# Editing a helical minibinder against a PRC-barrel protein

The target was a PRC-barrel domain-containing protein from unclassified Euryarchaeota: MARDPWLASGSARGPKSFKYAALVRPRVRAPRGPGRLGGRSAMAHRGPSIVGRSVVDSEGTEIGYVSREEPDFLVIGEGATGRLRLGRRFVQRIEDRVVLRGTALEMFTGLNVLDAQGEFVGIVRDTVEADDVLDSFIVEDEKGEMVNVMLEDVRSIGDWLELSVAQDALYEGG

The starting design was a 73-residue minibinder: MYFRFDYRQATKMLNRYLNRNYGLRLSAKQWKEIIRFFRSELKRFRREGLPFTEADIERIARQAILRALRNRQ

The two are predicted to dock like this:
């Protein structure tokens, strides 16, 4: 049950893939092989890492669950689709949950947004929360027009917000 | 036949609709209100297994805009 942080169903479930991961608890993927020593000792309560812990902003808005750690990022999400790399610089403290330094609005407003090809899309102006989970961003482009960017389409958040899709894919069917 | 719901596709349709069809200069806050309402309606469609069409997107978006304009108070 709680051993299911990595299960990525891989289905095209839009924002629910990370929102439902946060709400439903981590899912499971390929079974943990015997080489995963974490399952055979008295590590049941903490595990060997922070994998599986929820990530929340300073007001408790859930971003998702840690699926993997990298040097400069926490990887959040369940599998390839919807996987998000969140810069460690946003982390304030790590307890039962990973708590971020501020609200999603405070931390992410003003970030430049680049698409999957490295092209400038715009600047984050607001965040959208649904049921205490981060849903999406409102991004203002160079013309002053807004676009709603699903968290599922964000590859990483660090010094800038990087999309996993080209800008046109925010408007066109896939 | 089973219909599958896709929030990502619906979001693309909404982005296109708001930027092309209405021509309104909506603030980021108004966009936020529209999106929240839109998501709530899409949750209902998914929960009930209902398909959606572009006409459904237009109807929901129009309703969301009217709500956002009234709630500017």
């Amino acid at each position: 049950m709680a051993r299911d942080p990595w299960l990525a169903s891989g289905s095209a479930r839009g924002p629910k893939s990370f929102k439902y991961a946060a709400l439903v608890r981590p899912r499971v993927r390929a079974p943990r092989g015997p080489g995963r020593l974490g399952g055979r000792s008295a590590m049941a309560h903490r595990g060997p890492s922070i994998v599986g812990r929820s990530v929340v902003d300073s007001e408790g808005t859930e971003i998702g669950y840690v699926s993997r750690e990298e040097p400069d990022f926490l990887v959040i999400g369940e599998g390839a689709t919807g996987r998000l790399r969140l810069g460690r610089r946003f982390v304030q403290r790590i307890e039962d949950r990973v708590v971020l330094r501020g609200t999603a609005l405070e931390m992410f407003t003003g970030l430049n947004v680049l698409d999957a090809q490295g092209e400038f899309v715009g600047i984050v102006r607001d965040t959208v929360e649904a049921d205490d989970v981060l849903d999406s961003f409102i991004v203002e482009d160079e013309k002053g027009e807004m676009v709603n960017v699903m968290l599922e389409d964000v590859r990483s958040i660090g010094d800038w917000l990087e999309l996993s899709v080209a800008q046109d894919a925010l408007y066109e069917g896939g | 036949m089973y219909f599958r719901f896709d929030y990502r596709q619906a979001t693309k349709m909404l982005n296109r609709y708001l930027n092309r069809n209405y021509g309104l200069r909506l603030s980021a806050k108004q966009w936020k209100e529209i999106i929240r309402f839109f998501r709530s309606e899409l949750k209902r469609f998914r929960r009930e297994g209902l398909p959606f069409t572009e006409a459904d997107i237009e109807r929901i978006a129009r309703q969301a805009i009217l709500r956002a304009l009234r709630n500017r108070q």

The site lay on the target's C-terminal strands and the helical turns beside them. Target Val128, Ile138, Met146 and Val147 formed a hydrophobic patch next to Asn148, bordered by acids including Asp126, Glu129, Asp135 and Asp153. Binder helix 1 ran along target Asn148, Met150 and Ala169 through Glu172, while helix 2 covered the patch.

All structures and outcomes here were computed by a predictive model, and none was measured in an assay. Each mutant was built on the current lead, initially the starting design, and compared with it.

## Leu24 to Lys

Binder Leu24, in the loop between helices 1 and 2, had no consistent target contact. Changing it to Lys was predicted to leave binding about the same. The lysine rested against target Glu145 and the binder sat differently, but bringing a positive side chain near that acid was apparently not enough.

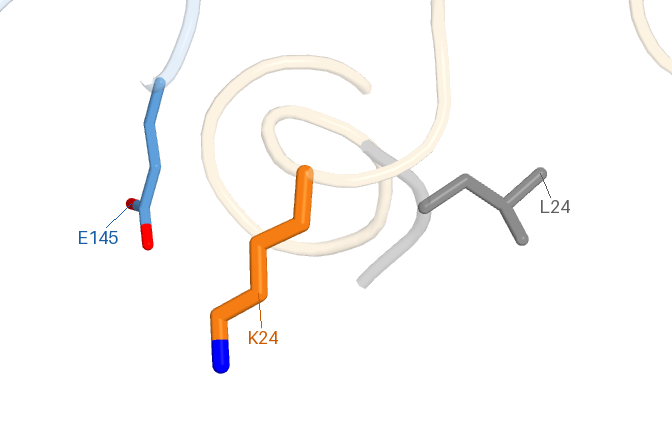
Leu24 to Lys near target Glu145, with the old side chain gray, the new one orange and the target blue. Each close-up shows one of several predicted models, with close polar atoms joined by dashes; some don't hold up in repeat predictions, and the text doesn't count them.

## Asn15 to Gln

In helix 1, binder Asn15 nestled against target Val147, Asn148 and Tyr171 and hydrogen-bonded to the backbone of target Asn148 and Leu170. The Gln mutant was predicted to bind worse. It could not be placed reliably on the target. Gln keeps the amide but adds a methylene, which probably carried it past its backbone partners.

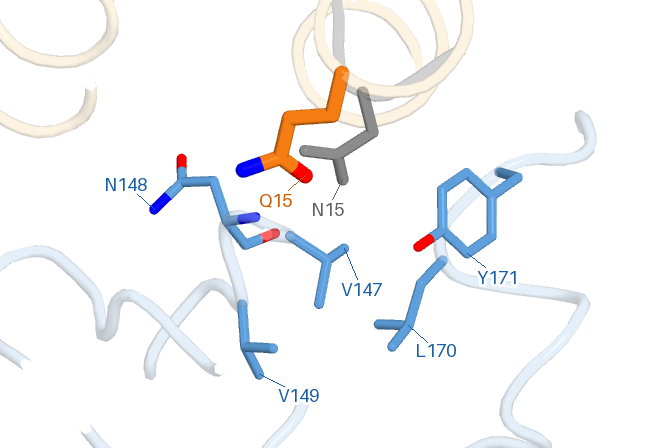
Asn15 to Gln among target Val147, Asn148, Leu170 and Tyr171.

## Arg46 to Val

Binder Arg46, on helix 2, made no lasting contact with the target. Val here was expected neither to help nor to hurt. It found no partner either, suggesting that this position lay outside the interface.

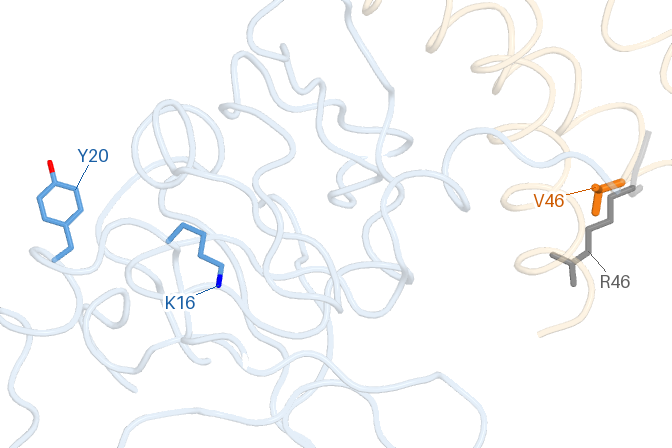
Arg46 to Val, shown with target Lys16 and Tyr20.

## Ile35 to Leu

From helix 2, binder Ile35 pressed against target Val128, Ile138 and Asn148. Swapping it for Leu was predicted to impair binding. No dependable bound arrangement emerged. Since the two side chains are isomers, the patch probably needed a particular shape as well as hydrophobicity.

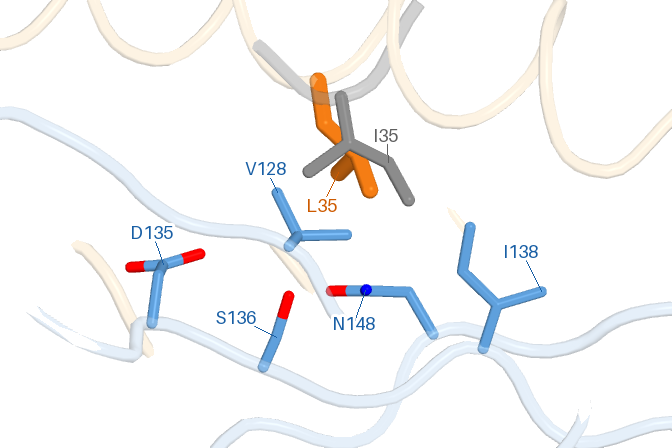
Ile35 to Leu beside target Val128, Ile138 and Asn148.

## Tyr7 to Gln, Asn15 to Glu and Arg25 to Asn

This mutant changed binder Tyr7, which grazed target Met150, Asn15, which bonded to the target backbone, and Arg25, a loop residue without a regular partner. Together the edits were predicted to destabilize the complex, and the binder's placement became uncertain. Glu15 was a plausible cause, since a carboxylate cannot donate hydrogen bonds as an amide does, but it was not tested alone.

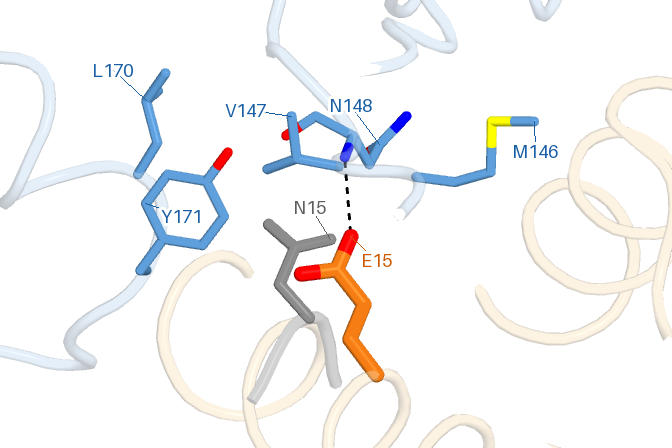
Asn15 to Glu with target Val147, Asn148, Leu170 and Tyr171.

## Lys12 to Arg

Binder Lys12, on helix 1, lay along target Ala169 through Glu172. Arg was predicted to improve binding, and this mutant became the current lead.

Arg12 kept most of that packing, formed a salt bridge with target Asp153 and hydrogen-bonded to the backbone of target Ala169. Binder Asn19 also gained a hydrogen bond to target Glu145. The broad guanidinium group probably suited this spot because it could engage an acid and a backbone carbonyl at once.

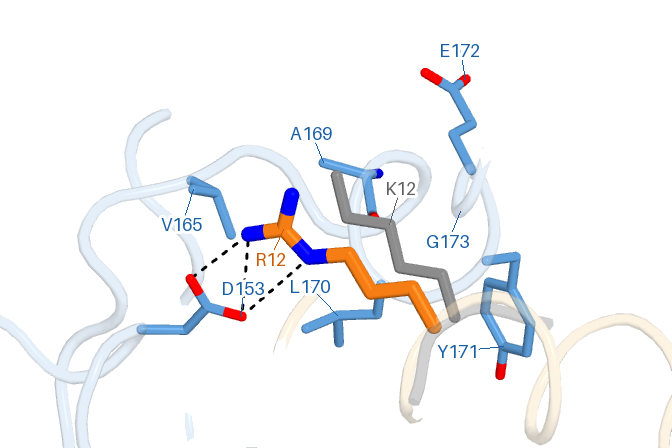
Lys12 to Arg near target Asp153 and Ala169 through Gly173.

## Arg16 to Pro

One turn along helix 1, binder Arg16 hydrogen-bonded to the backbone of target Tyr171. Replacing it with Pro was expected to hurt. Proline still touched that tyrosine, but binder Thr11 lost target Asn148, and binder Arg12 lost its hydrogen bond to target Ala169 and its packing against Glu172. Proline lacks a backbone NH, so it likely distorted the helix and disturbed its neighbours.

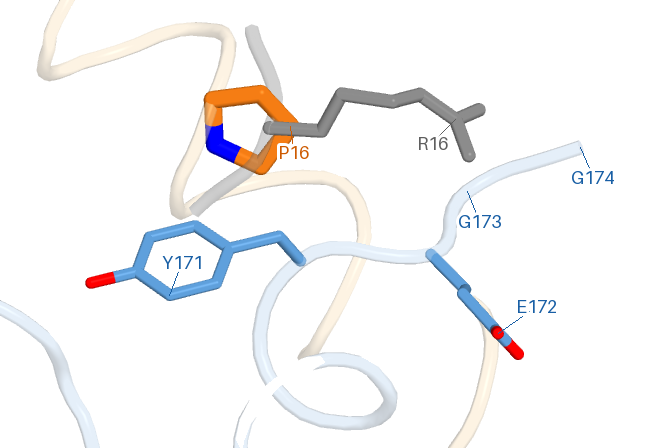
Arg16 to Pro beside target Tyr171 through Gly174.

## Arg12 to Leu, Lys32 to Ala and Ile35 to Thr

Binder Arg12 paired with target Asp153, and binder Lys32, on helix 2, engaged target Asp126 and the Thr127 backbone. Binder Ile35 sat on the hydrophobic patch. With all three replaced, the mutant was predicted to bind far worse, and no trustworthy pose was found. Removing two salt-bridging residues while making the patch contact smaller and more polar likely weakened both helices' hold, though the shares could not be separated.

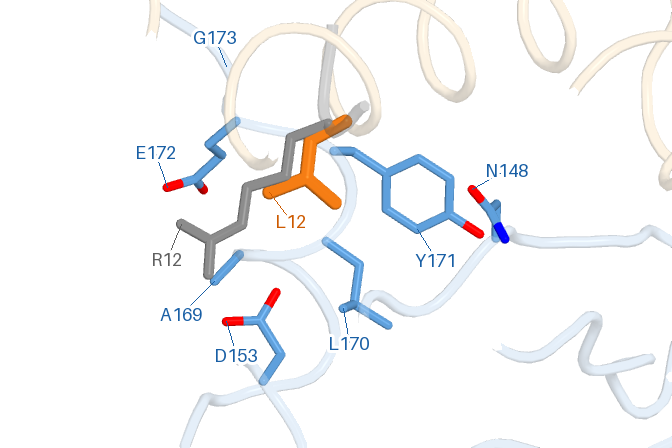
Arg12 to Leu with target Asp153, Ala169, Leu170 and Glu172.

## Leu24 to Ser

Binder Leu24 still had no settled target contact in the current lead. Ser at this loop position was predicted to stabilize the complex greatly, and it was carried forward with Arg12.

Ser24 tucked against target Gly144 and Glu145, while binder Arg39 lost contact with target Met150. Lys had also reached Glu145 on the target without benefit, so touching it was not the whole explanation. A small polar side chain may have let the loop settle closer.

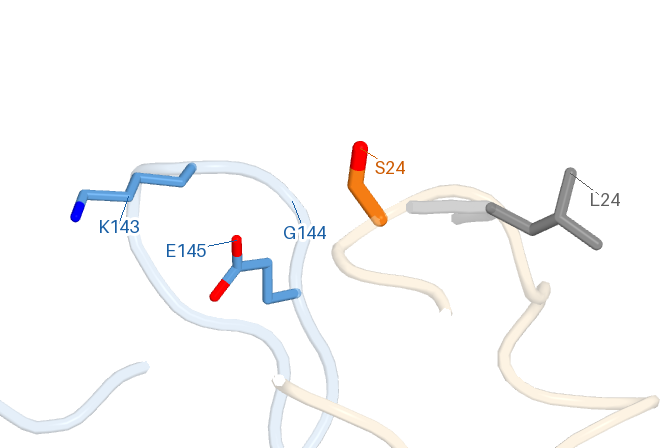
Leu24 to Ser next to target Lys143, Gly144 and Glu145.

## Arg4 to Ile, Asn19 to Arg and Lys29 to Ala

Binder Asn19, on helix 1, hydrogen-bonded to target Glu145 and touched Tyr171. Neither Arg4, in the binder's opening loop, nor Lys29, on helix 2, had a persistent target partner. The three edits together were expected to help, and all entered the current lead.

Arg19 formed salt bridges with target Asp141 and Glu145, plus hydrogen bonds to target Tyr171 and the Met146 backbone. Binder Ile4 and Ala29 remained unengaged. A long cation suits that acidic corner, but no mutant isolated it, so the gain belonged to the set.

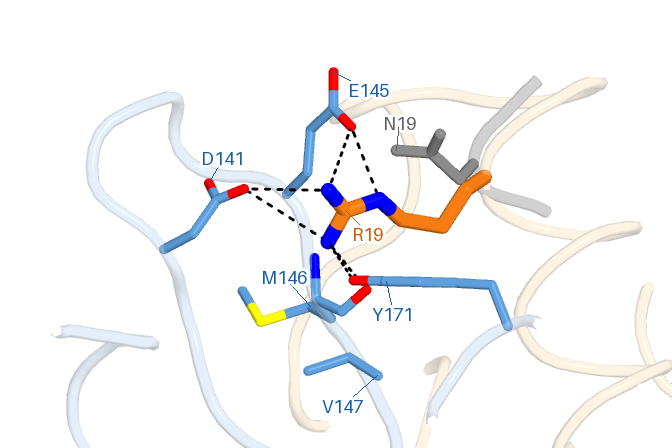
Asn19 to Arg among target Asp141, Glu145, Met146 and Tyr171.

## Lys32 to Leu

Binder Lys32 now formed salt bridges with target Asp126 and Glu129, bonded to the Thr127 backbone and leaned on Val128. Leu was predicted to impair binding severely.

The leucine met target Val128 and Ile138 but could replace none of the polar bonds. Binder Arg19 also lost contacts, including its bridge to target Asp141. Hydrophobic packing was apparently a poor trade for a charged tip at this acidic edge.

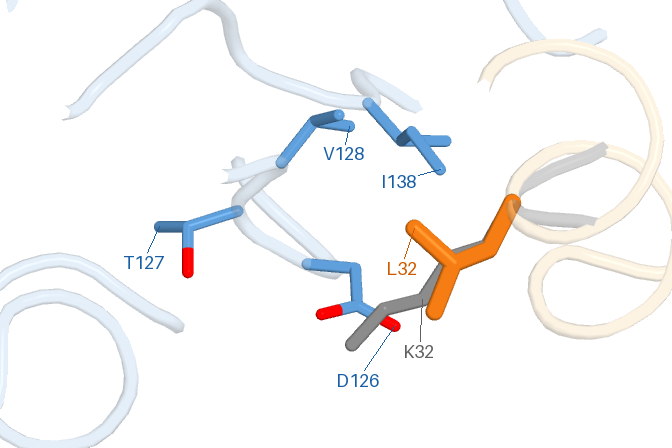
Lys32 to Leu beside target Asp126, Thr127, Val128 and Ile138.

## Met13 to Leu

Binder Met13, on helix 1, touched Gly173 near the target's C-terminus. Predicted binding hardly moved with Leu. That contact survived, although binder Arg16 lost its bond to the target Tyr171 backbone. Either hydrophobic side chain seemed adequate at this rim.

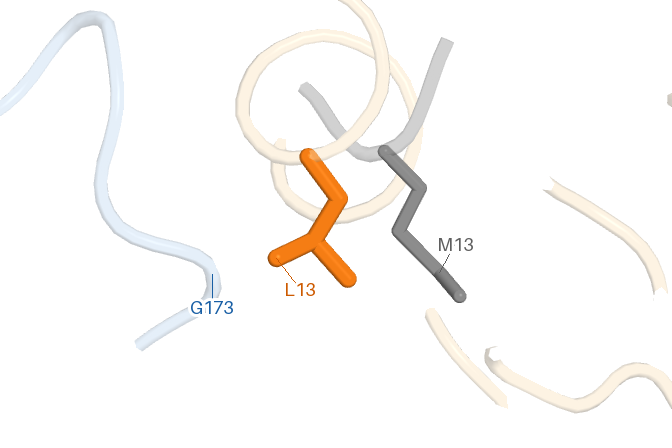
Met13 to Leu next to target Gly173.

## Trp31 to Val, Arg36 to Leu and Lys43 to Glu

On binder helix 2, Trp31 covered target Ile138 and Met146 through Asn148, Arg36 brushed target Val128, and Lys43 paired with target Asp131. The triple mutant was predicted to bind about as well as the current lead.

The binder shifted, with Val31 on target Ile138 and Met146, and Leu36 on target Val128. Binder Lys32 and Ile35 picked up target Ile138, while binder Arg19 lost its salt bridges. New packing may have offset the losses.

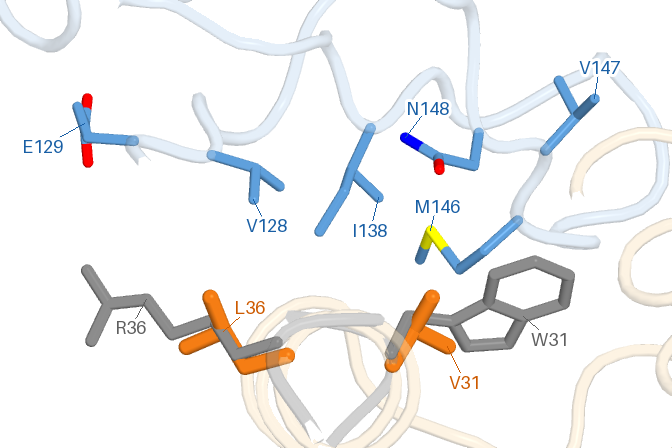
Trp31 to Val and Arg36 to Leu with target Val128, Ile138 and Met146.

## Thr11 to Met

Binder Thr11, on helix 1, contacted target Asn148 and Met150. Met was expected to make little difference. Of those partners it kept only Met150. Binder Tyr7 gained a hydrogen bond to target Asp135 as binder Arg39 lost one to target Asn148, suggesting a roughly even exchange.

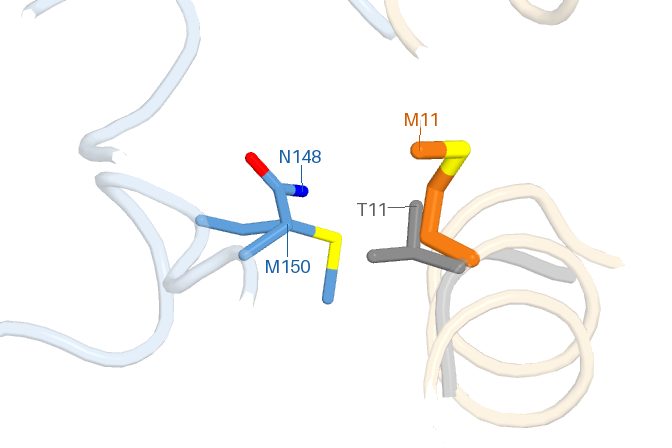
Thr11 to Met near target Asn148 and Met150.

## Asn15 to Arg

Binder Asn15 still held the backbone of target Asn148 and Leu170. Arg was predicted to destabilize the complex sharply, and the mutant had no credible docked position. Both Gln and Arg can donate hydrogen bonds, so their results pointed to a snug site that favored Asn's short reach.

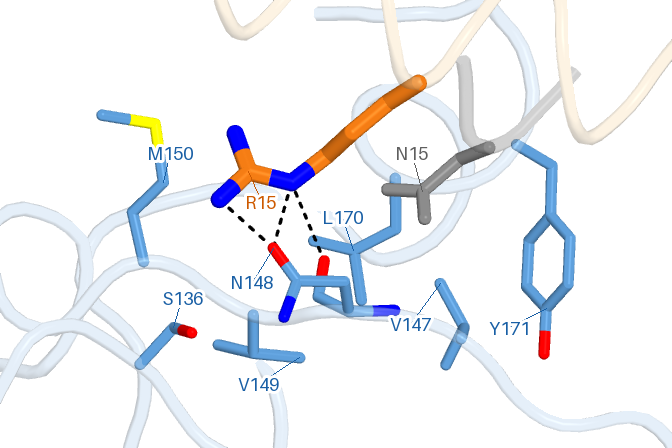
Asn15 to Arg among target Val147, Asn148, Leu170 and Tyr171.

## Arg39 to Asn

On helix 2, binder Arg39 made a salt bridge with target Asp135 and a hydrogen bond to target Asn148. Shortening it to Asn left predicted binding essentially unchanged. Asn39 hydrogen-bonded to the same aspartate, and a shift brought binder Lys32 and Ile35 onto target Ile138, which may have compensated.

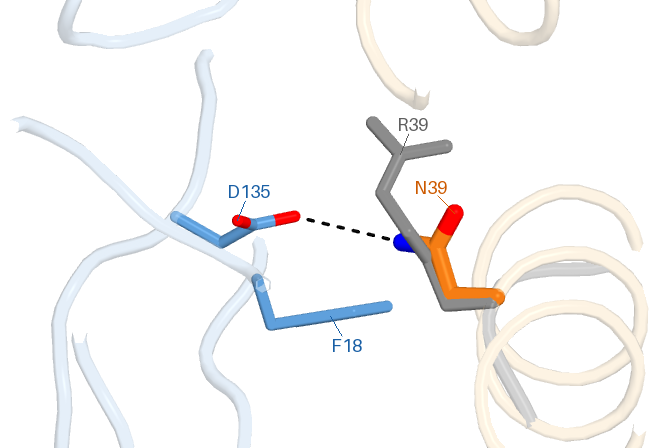
Arg39 to Asn, shown with target Phe18 and Asp135.

## Trp31 to Tyr

Binder Trp31 spanned target Ile138, Met146, Val147 and Asn148. With Tyr, the complex was predicted to be about as stable. The smaller ring reached the same residues, which probably sufficed, even though binder Arg19 lost several contacts, including its bridge to target Asp141.

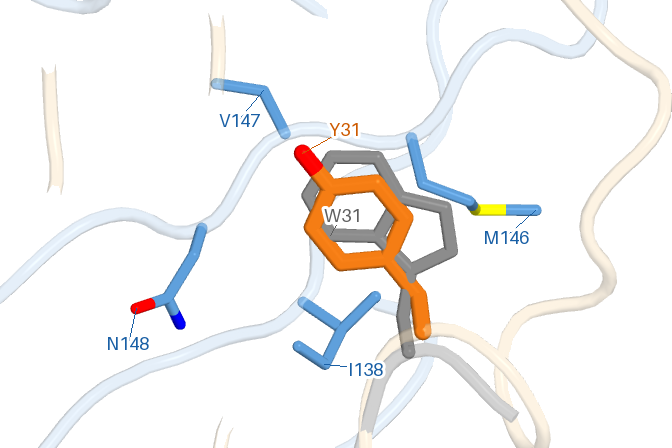
Trp31 to Tyr against target Ile138, Met146, Val147 and Asn148.

## Lys43 to Glu

Here binder Lys43, the salt-bridge partner of target Asp131, was edited alone. The charge reversal was expected to be roughly neutral. Glu43 had no stable target contact and the binder shifted, so this peripheral bridge seemed dispensable.

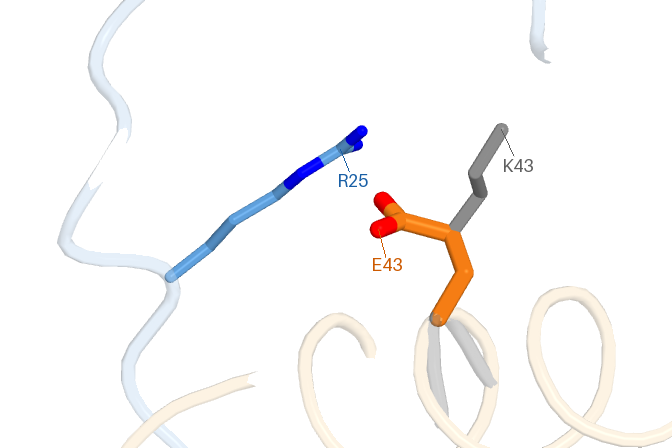
Lys43 to Glu, shown with target Arg25.

## The resulting design

The best design overall came from the mutant combining Arg4 to Ile, Asn19 to Arg and Lys29 to Ala with the inherited Lys12 to Arg and Leu24 to Ser. It was predicted to bind far better than the start, with a confidently modelled interface.

Its sequence was: MYFIFDYRQATRMLNRYLRRNYGSRLSAAQWKEIIRFFRSELKRFRREGLPFTEADIERIARQAILRALRNRQ

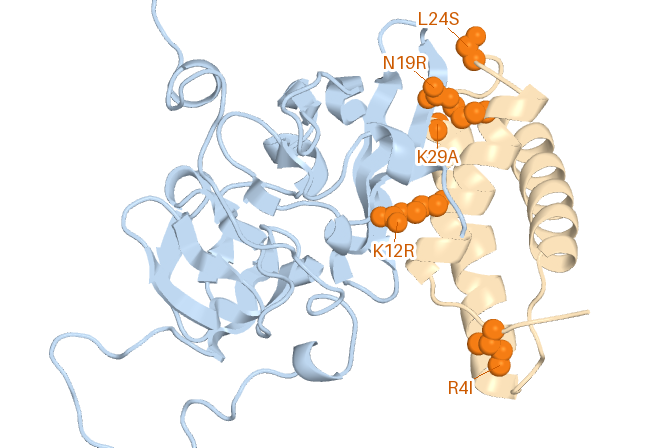
The whole final complex, with the target pale blue, the binder pale orange and the side chains that differ from the start as orange spheres.

## What this target wanted from a binder

The predictions favored an interface anchored by binder Asn15 against the target backbone, Ile35 on the hydrophobic patch, and Lys32 at target Asp126 and Glu129. They also favored Arg at binder position 12, linking target Asp153 and Ala169, and a small polar Ser at position 24. Binder Arg19 fitted the acidic corner, though its own contribution remained unresolved.

Binder positions 11, 13, 31, 39, 43 and 46 tolerated the replacements tried, so a salt bridge or a large contact did not by itself mark an essential residue. The predictions argued against longer side chains at binder position 15, Leu at 35, proline at 16, and giving up the positive charge at 32.